# Editing a minibinder against a Streptomyces peptidase inhibitor

The target is a Streptomyces protein of peptidase inhibitor family I36.

Target sequence: MRKLATGIAATALVAGFAVGTSGGASAAPATPAAPQYQSCVSGYYCVWTFDSYTGTRYKFQYSNPDWSQTSQAGAYHNDQSSWNSGTSGMGVYLIGDGGRILGCLPDGHGWWHHNPANRGEGNQWTWAC

Starting binder: QQPVILTEEEKKELEKLAEELFKKYFPTGVFKALAREVSDRVPHNDVRGKLIEYLHKRWKKAQ

Predicted complex (target, then binder):
């Protein structure tokens, strides 16, 4: 019984980290629920810790060869889904171990499930997608 | 998508892990090596991300 009740504190911690995204705005004159990838800021490549653009969101305006060297180091090997909200028409390379290109995501598109998941180390804007 | 809810004991174990890894890598190692070890040892993505972010902030402050 006590092990079944362990779910309270970590859910609160996870929700606490996302608190600024869902406050009372839904009670104000809010628009209808949008697809979750719409939280990706225009001009950015966004990466989420769970599939289907859920969990913690990280966002990258510029190419980053190593996410672990940025203030968003939590994205390192922690990428389950992503979305390209770029405004220039460029695609994005998802960069993995050793600089390996794991995929090429066109502008205005997303991967709801990275395969392989959690191997991302960086991102590089490119005209090659 | 399964949120992980941590007990107080699990939080204490994560705090111990954070201290162990910080001491292992700082100041003579590199942060990427620390982040890779967290990635290998912490299975839940939300917990892993928060731990890496915590350690990154601490790393920058300690420099």
């Amino acid at each position: 019984m006590r092990k079944l009740a362990t779910g309270i504190a970590a859910t609160a911690l996870v929700a606490g980290f996302a608190v600024g995204t869902s406050g009372g705005a839904s009670a104000a004159p809010a628009t209808p629920a949008a697809p979750q990838y719409q939280s990706c800021v225009s001009g950015y490549y966004c990466v989420w810790t769970f599939d289907s653009y859920t969990g913690t969101r990280y966002k990258f305006q510029y190419s980053n060869p190593d996410w672990s060297q940025t203030s968003q180091a939590g994205a390192y090997h922690n990428d389950q889904s992503s979305w390209n909200s770029g405004t220039s028409g460029m695609g994005v390379y998802l960069i993995g171990d050793g600089g390996r290109i794991l995929g090429c995501l066109p502008d205005g598109h997303g991967w709801w499930h990275h395969n392989p998941a959690n191997r991302g180390e960086g991102n590089q804007w490119t005209w090659a997608c | 998508q399964q949120p992980v809810i941590l007990t107080e004991e699990e939080k204490k174990e994560l705090e111990k892990l954070a201290e162990e890894l910080f001491k292992k890598y700082f100041p003579t190692g590199v942060f990427k090596a620390l982040a890779r070890e967290v990635s290998d040892r912490v299975p839940h993505n939300d917990v892993r991300g928060k731990l890496i972010e915590y350690l990154h902030k601490r790393w920058k402050k300690a420099q």

All structures here are computed, and every verdict on binding comes from assessing those modelled interfaces, not from measurement.

## Around the target's Thr49 and Phe50

Problem: The reference, meaning the best design so far, is initially the starting binder. In its third helix, Asp46 hydrogen-bonds to target Thr49 and rests against Phe50. What does phenylalanine in place of Asp46 do?

Solution: The edit is expected to reduce affinity, and the variant has no dependable placement on the target. A phenyl ring could pack against Phe50, but cannot replace the hydrogen bond.

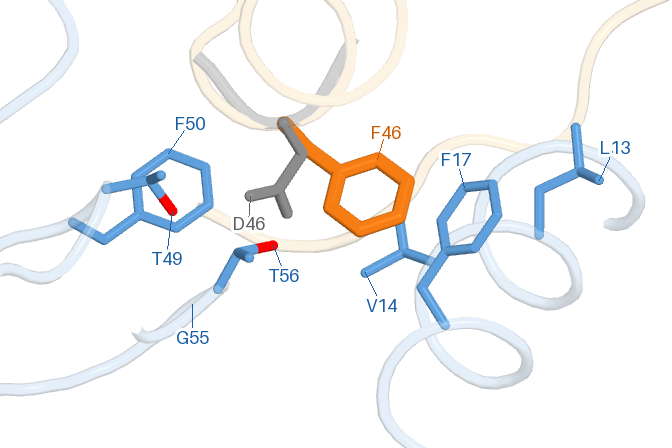
Phenylalanine in place of Asp46, overlaid on the reference pose near target Thr49 and Phe50, with the old side chain gray, the new one orange and target residues blue. These views use one predicted model apiece and draw its polar contacts as dashes; only those that persist from model to model count as bonds in the text.

Problem: Binder Asn45 hydrogen-bonds to target Asn78, Asn118 and the Thr49 backbone, and packs against Thr49, Phe50 and Asn78. How does aspartate in place of Asn45 fare, together with arginine in place of Asp46?

Solution: The pair is predicted to diminish binding sharply, leaving the docking uncertain. Aspartate lacks the amide's hydrogen-bond donor, and arginine reverses the charge next door. Either could be responsible.

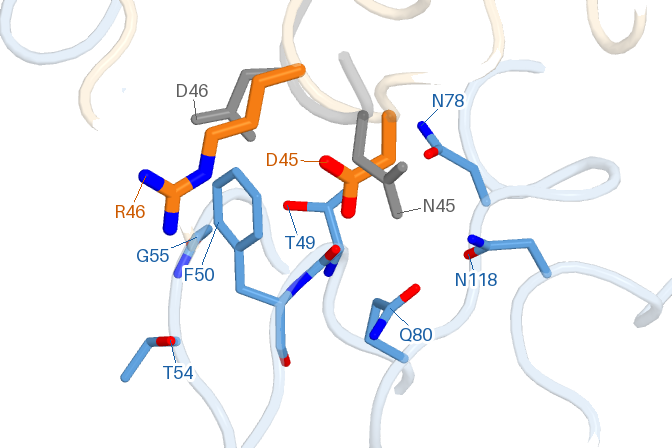
Aspartate in place of Asn45 and arginine in place of Asp46, overlaid on the reference pose by target Thr49, Phe50 and Asn78.

Problem: Binder Lys50, also in the third helix, has no lasting target contact. What follows from valine in place of Lys50, plus leucine in place of Asp46, the partner of target Thr49?

Solution: A large reduction in affinity is expected, and no reliable complex emerges. Leucine resembles aspartate in shape but cannot accept a hydrogen bond, though this trial cannot separate the two edits.

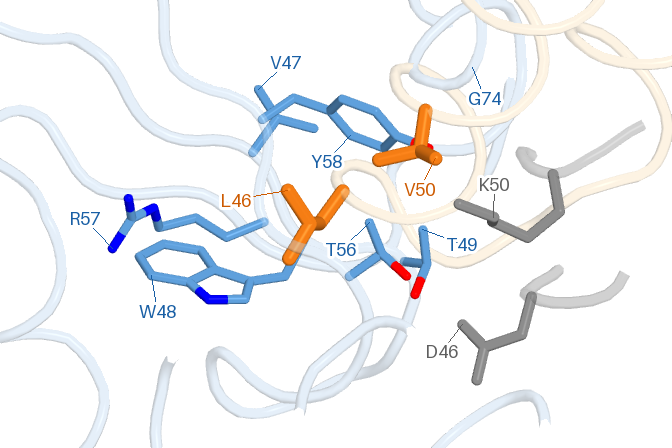
Leucine in place of Asp46 and valine in place of Lys50, superposed on the reference pose near target Thr49, Thr56 and Tyr58.

Problem: Arg36, in the binder's second helix, lies against target Tyr76. What if two charges are reversed, with glutamate in place of Arg36 and lysine in place of Asp46, beside target Thr49?

Solution: These edits are predicted to diminish binding, and the pose becomes uncertain. Their shares are unknown, but every variant lacking Asp46 has fallen behind, suggesting that its small carboxylate suits this spot.

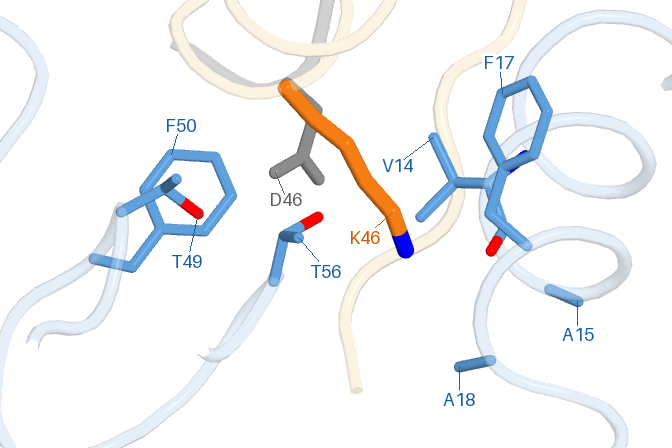
Lysine in place of Asp46, overlaid on the reference pose near target Thr49, Phe50 and Thr56.

## The binder's helices and N-terminal loop

Problem: Binder Gln1 touches target Phe50, while Ser39, in the second helix, packs against and hydrogen-bonds to target His77. What comes of asparagine in place of Gln1 and proline in place of Ser39?

Solution: Affinity is expected to be reduced, with no trustworthy pose. Proline removes the hydroxyl and tends to disrupt helices, although the shorter amide at position 1 may also matter.

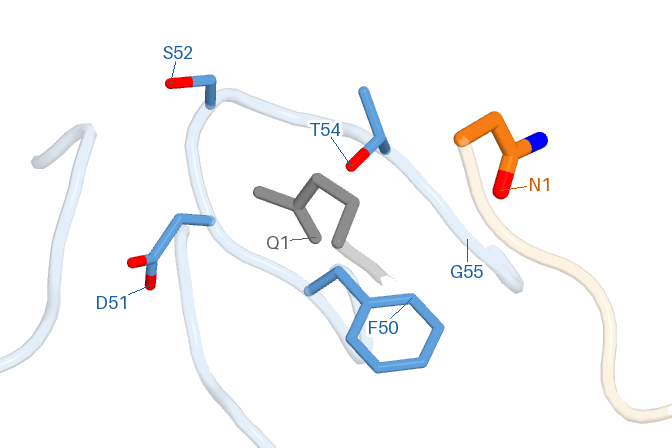
Asparagine in place of Gln1, superposed on the reference pose near target Phe50 and Asp51.

Problem: Binder Lys50 makes no persistent contact with the target. What does valine in place of Lys50 do alone?

Solution: It is predicted to diminish binding, though less than when paired with leucine at position 46. The binder's placement is unclear, and lost contacts offer no explanation. Valine's branching may destabilize the third helix.

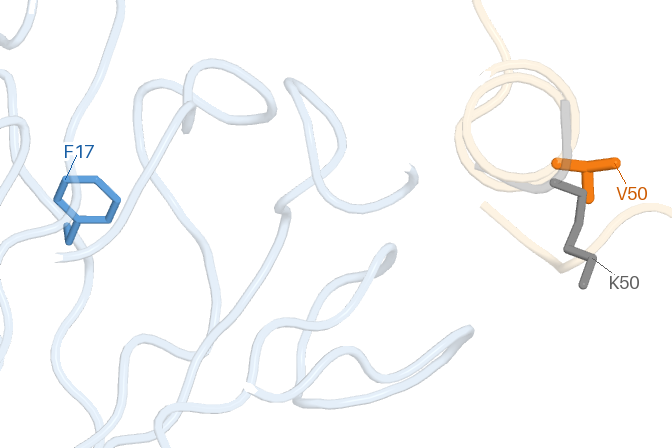
Valine in place of Lys50, shown with target Phe17.

Problem: Val4, in the binder's N-terminal loop, has no stable target partner, whereas Ser39 bonds to target His77. How do tyrosine in place of Val4 and histidine in place of Ser39 perform?

Solution: Together they are expected to reduce affinity greatly, and the complex cannot be placed reliably. A ring may crowd His77 where serine fits, but the tyrosine could contribute too.

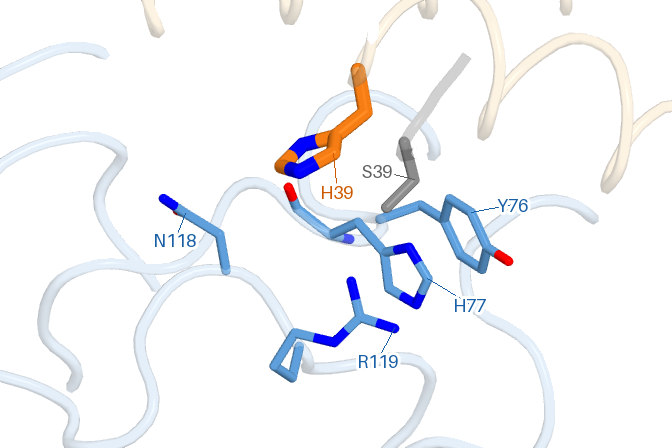
Histidine in place of Ser39, near target Tyr76, His77 and Asn118.

Problem: Ala35, in the binder's second helix, sits against target Tyr76. What is the effect of valine in place of Ala35?

Solution: Binding is predicted to diminish, with no clear docking arrangement. Two extra methyl groups may hold the helix away from the ring, and valine also favors helices less than alanine does.

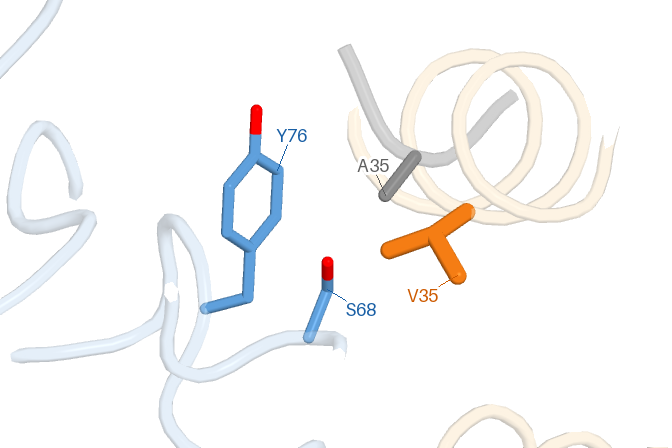
Valine in place of Ala35, beside target Ser68 and Tyr76.

Problem: Binder Arg36 leans on the same target Tyr76. What about histidine in place of Arg36?

Solution: Affinity is expected to stay about the same, so the reference stands. Histidine keeps the packing and adds a hydrogen bond to Tyr76, while binder Lys32 loses its salt bridge to target Asp66. The gain and loss may cancel.

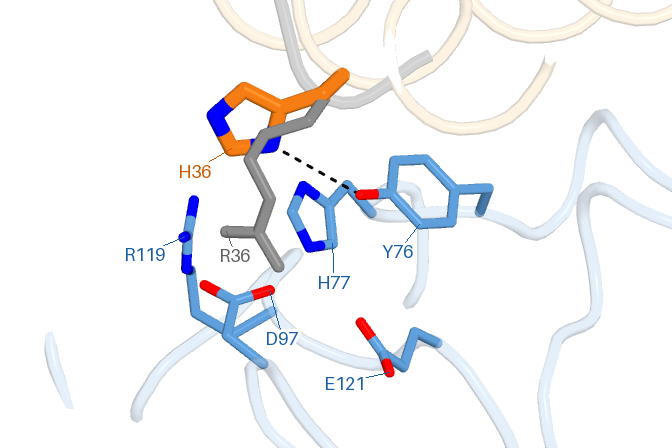
Histidine in place of Arg36, near target Tyr76, His77 and Glu121.

Problem: Lys11, in the binder's first helix, has no steady partner, while Asn45 bonds to target Thr49, Asn78 and Asn118. What happens with glutamate in place of Lys11 and glutamine in place of Asn45?

Solution: The combination is predicted to diminish binding and yields no dependable pose. Glutamine keeps the amide, but its extra carbon may misalign the hydrogen bonds. The charge reversal at position 11 is not excluded as a cause.

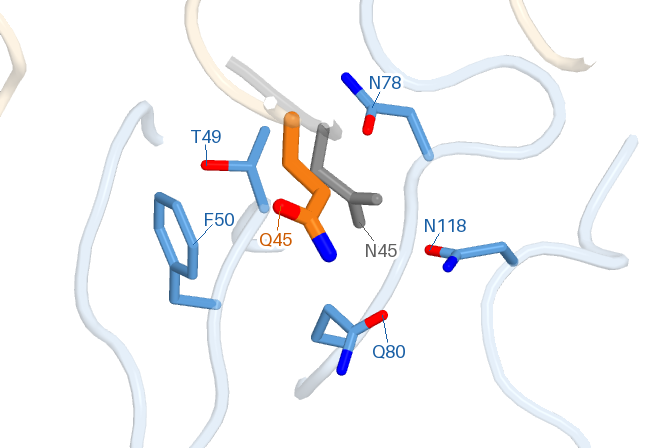
Glutamine in place of Asn45, among target Thr49, Phe50, Asn78 and Asn118.

## Facing the target's Ser68, Tyr76 and His77

Problem: Binder Arg36 and Ser39 meet target Tyr76 and His77, respectively. How does the interface respond to tyrosine in place of Arg36 and phenylalanine in place of Ser39?

Solution: A steep reduction in affinity is expected, and the docking is unresolved. Since position 36 tolerates histidine's ring, crowding at position 39 is plausible, but neither edit is isolated.

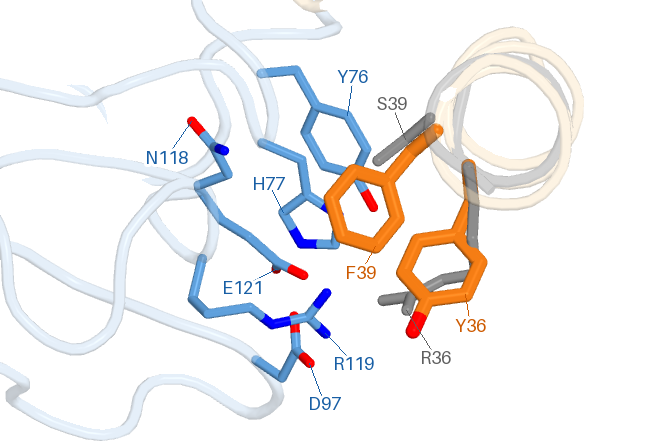
Tyrosine in place of Arg36 and phenylalanine in place of Ser39, overlaid on the reference pose by target Tyr76 and His77.

Problem: In the binder's second helix, Phe31 packs against target Ser68. Lys32 rests on target Asp66 and Tyr76 and forms salt bridges with Asp66 and Glu121. What do asparagine in place of Phe31 and glutamine in place of Lys32 do?

Solution: They are predicted to diminish binding, with no reliable placement. The neutral amides give up both a broad packing surface and a charge that complements two acidic residues. Either loss could explain the result.

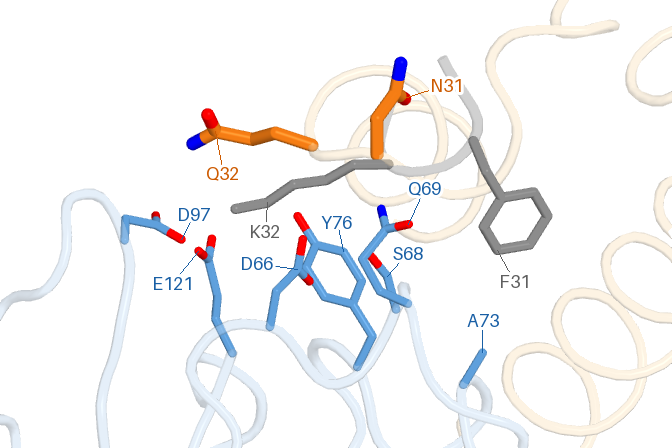
Asparagine in place of Phe31 and glutamine in place of Lys32, superposed on the reference pose near target Asp66, Ser68 and Glu121.

Problem: With binder Phe31 lying against target Ser68, what does tyrosine in place of Phe31 bring?

Solution: This single added hydroxyl is expected to reduce affinity severely, leaving the pose in doubt. It may lack room or a bonding partner. Both variants at this position are consistent with a preference for a nonpolar ring.

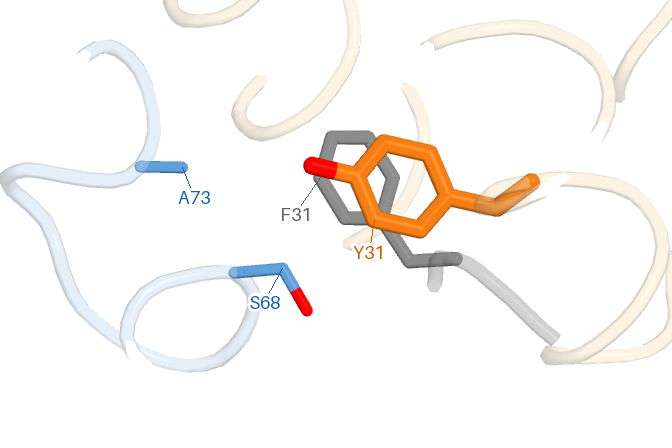
Tyrosine in place of Phe31, near target Ser68 and Ala73.

## The binder's loops and neighboring contacts

Problem: Binder Thr7, in the loop before the first helix, makes no sustained target contact. What results from serine in place of Thr7?

Solution: The edit is predicted to boost binding substantially, and this variant becomes the reference. Serine has no steady contact either, but the binder shifts on the target. Binder Asp46 now also hydrogen-bonds to target Thr56, and Arg48 packs against target Asn78. The gain may come from this repositioning, though the contacts do not reveal why removing a methyl group causes it.

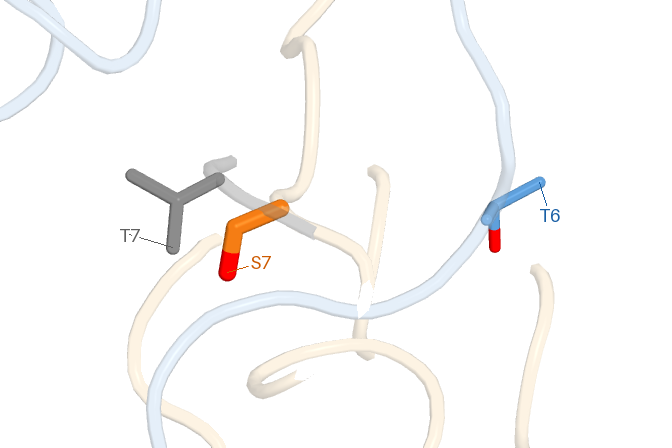
Serine in place of Thr7, shown with target Thr6.

Problem: In the Ser7 reference, binder Asp46 bonds to target Thr49 and to both the side chain and backbone of Thr56, while touching Phe50. How does phenylalanine in place of Asp46 fare here?

Solution: Affinity is expected to be greatly reduced, and no convincing pose remains. The penalty exceeds that in the first trial, perhaps because there are now more hydrogen bonds to lose.

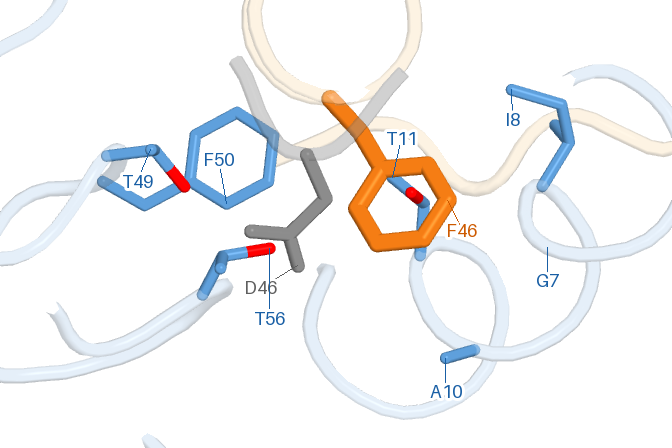
Phenylalanine in place of Asp46, near target Thr49, Phe50 and Thr56.

Problem: Binder His44, in the loop before the third helix, packs against target Phe50. What does leucine in place of His44 change?

Solution: The model predicts diminished binding. Leucine makes no lasting contact, the binder moves, and its Arg48 stops packing against target Asn78. A flat ring may suit Phe50 better than a branched aliphatic group.

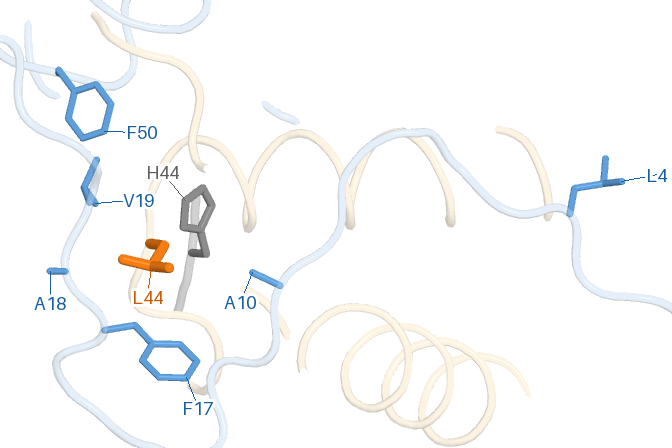
Leucine in place of His44, near target Phe17 and Phe50.

Problem: Binder Val30, in a loop, has no regular target contact. Arg48, in the third helix, hydrogen-bonds to the target's His77 backbone and to Asn78, against which it also packs. What follows from asparagine in place of Val30 and lysine in place of Arg48?

Solution: The pair is expected to enhance affinity, and both edits join Ser7 in the reference. The pose shifts again. Lys48 keeps the backbone bond and the packing but loses the hydrogen bond to Asn78, while Asn30 finds no steady partner. A slimmer cation or a more polar loop may help, but neither edit can be credited alone.

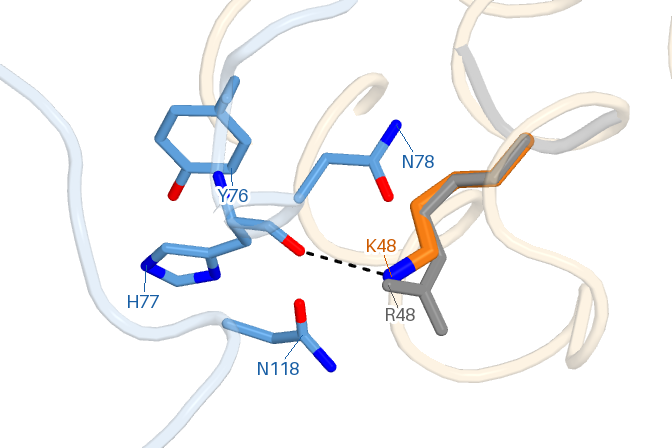
Lysine in place of Arg48, with the previous binder overlaid on the new pose near target His77 and Asn78.

Problem: Leu14, in the binder's first helix, has no stable target contact. Lys32 packs against target Asp66 and Tyr76, with a salt bridge to Glu121. What do isoleucine in place of Leu14 and phenylalanine in place of Lys32 produce?

Solution: Binding is predicted to diminish drastically, and the docking becomes unreliable. Phenylalanine cannot pair with an acidic residue, a shortcoming shared by the earlier glutamine, although isoleucine might also disturb the binder's fold.

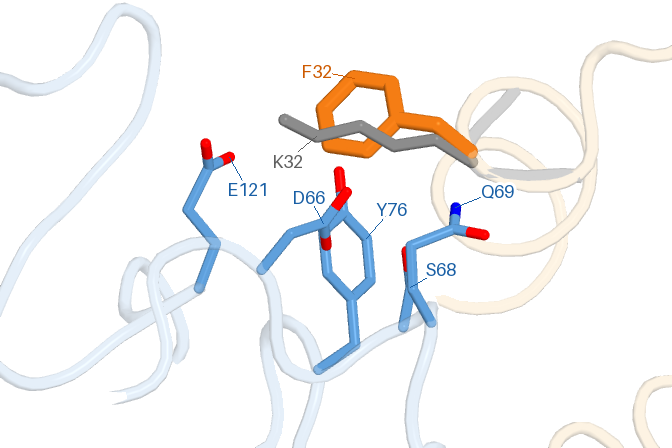
Phenylalanine in place of Lys32, superposed on the reference pose near target Asp66, Tyr76 and Glu121.

## What the target wants

The best design carries Ser7, Asn30 and Lys48. Its interface is modelled with confidence, and its affinity is expected to be greatly enhanced over the start.

Final binder: QQPVILSEEEKKELEKLAEELFKKYFPTGNFKALAREVSDRVPHNDVKGKLIEYLHKRWKKAQ

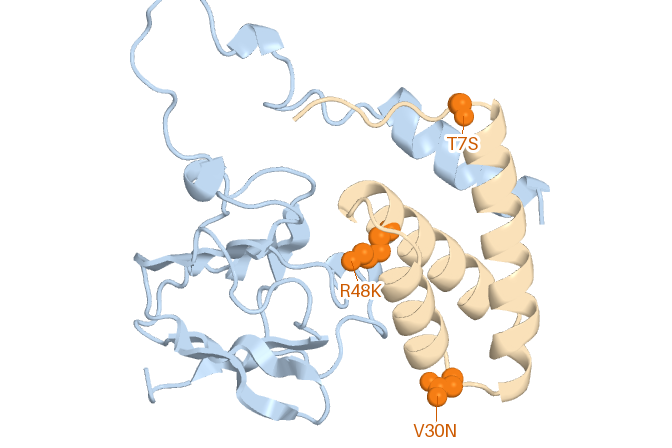
The whole final complex, with the target pale blue, the binder pale orange and the side chains that differ from the start as orange spheres.

The predictions favor short polar side chains at the start of the binder's third helix: Asn45 for target Thr49, Asn78 and Asn118, and Asp46 for Thr49 and Thr56. Beside them, His44 supplies a ring against target Phe50, and Lys48 donates a hydrogen bond to the target's His77 backbone. Further along, binder Ile52 and His56 cover target Ala73, and Glu53 bonds to target Tyr58, though no trial tests these three.

On the second helix, the predictions favor nonpolar Phe31 against target Ser68, positive Lys32 near target Glu121, and small Ala35 against target Tyr76, where position 36 accepts arginine or histidine. Away from direct contact, they favor serine at binder position 7.

They disfavor hydrophobic or positive side chains at binder position 46, tyrosine at 31, valine at 35 or 50, and leucine at 44. Replacing Asn45, removing the charge of Lys32, or putting proline or an aromatic ring at 39 also looks unfavorable, although that evidence comes only from paired edits.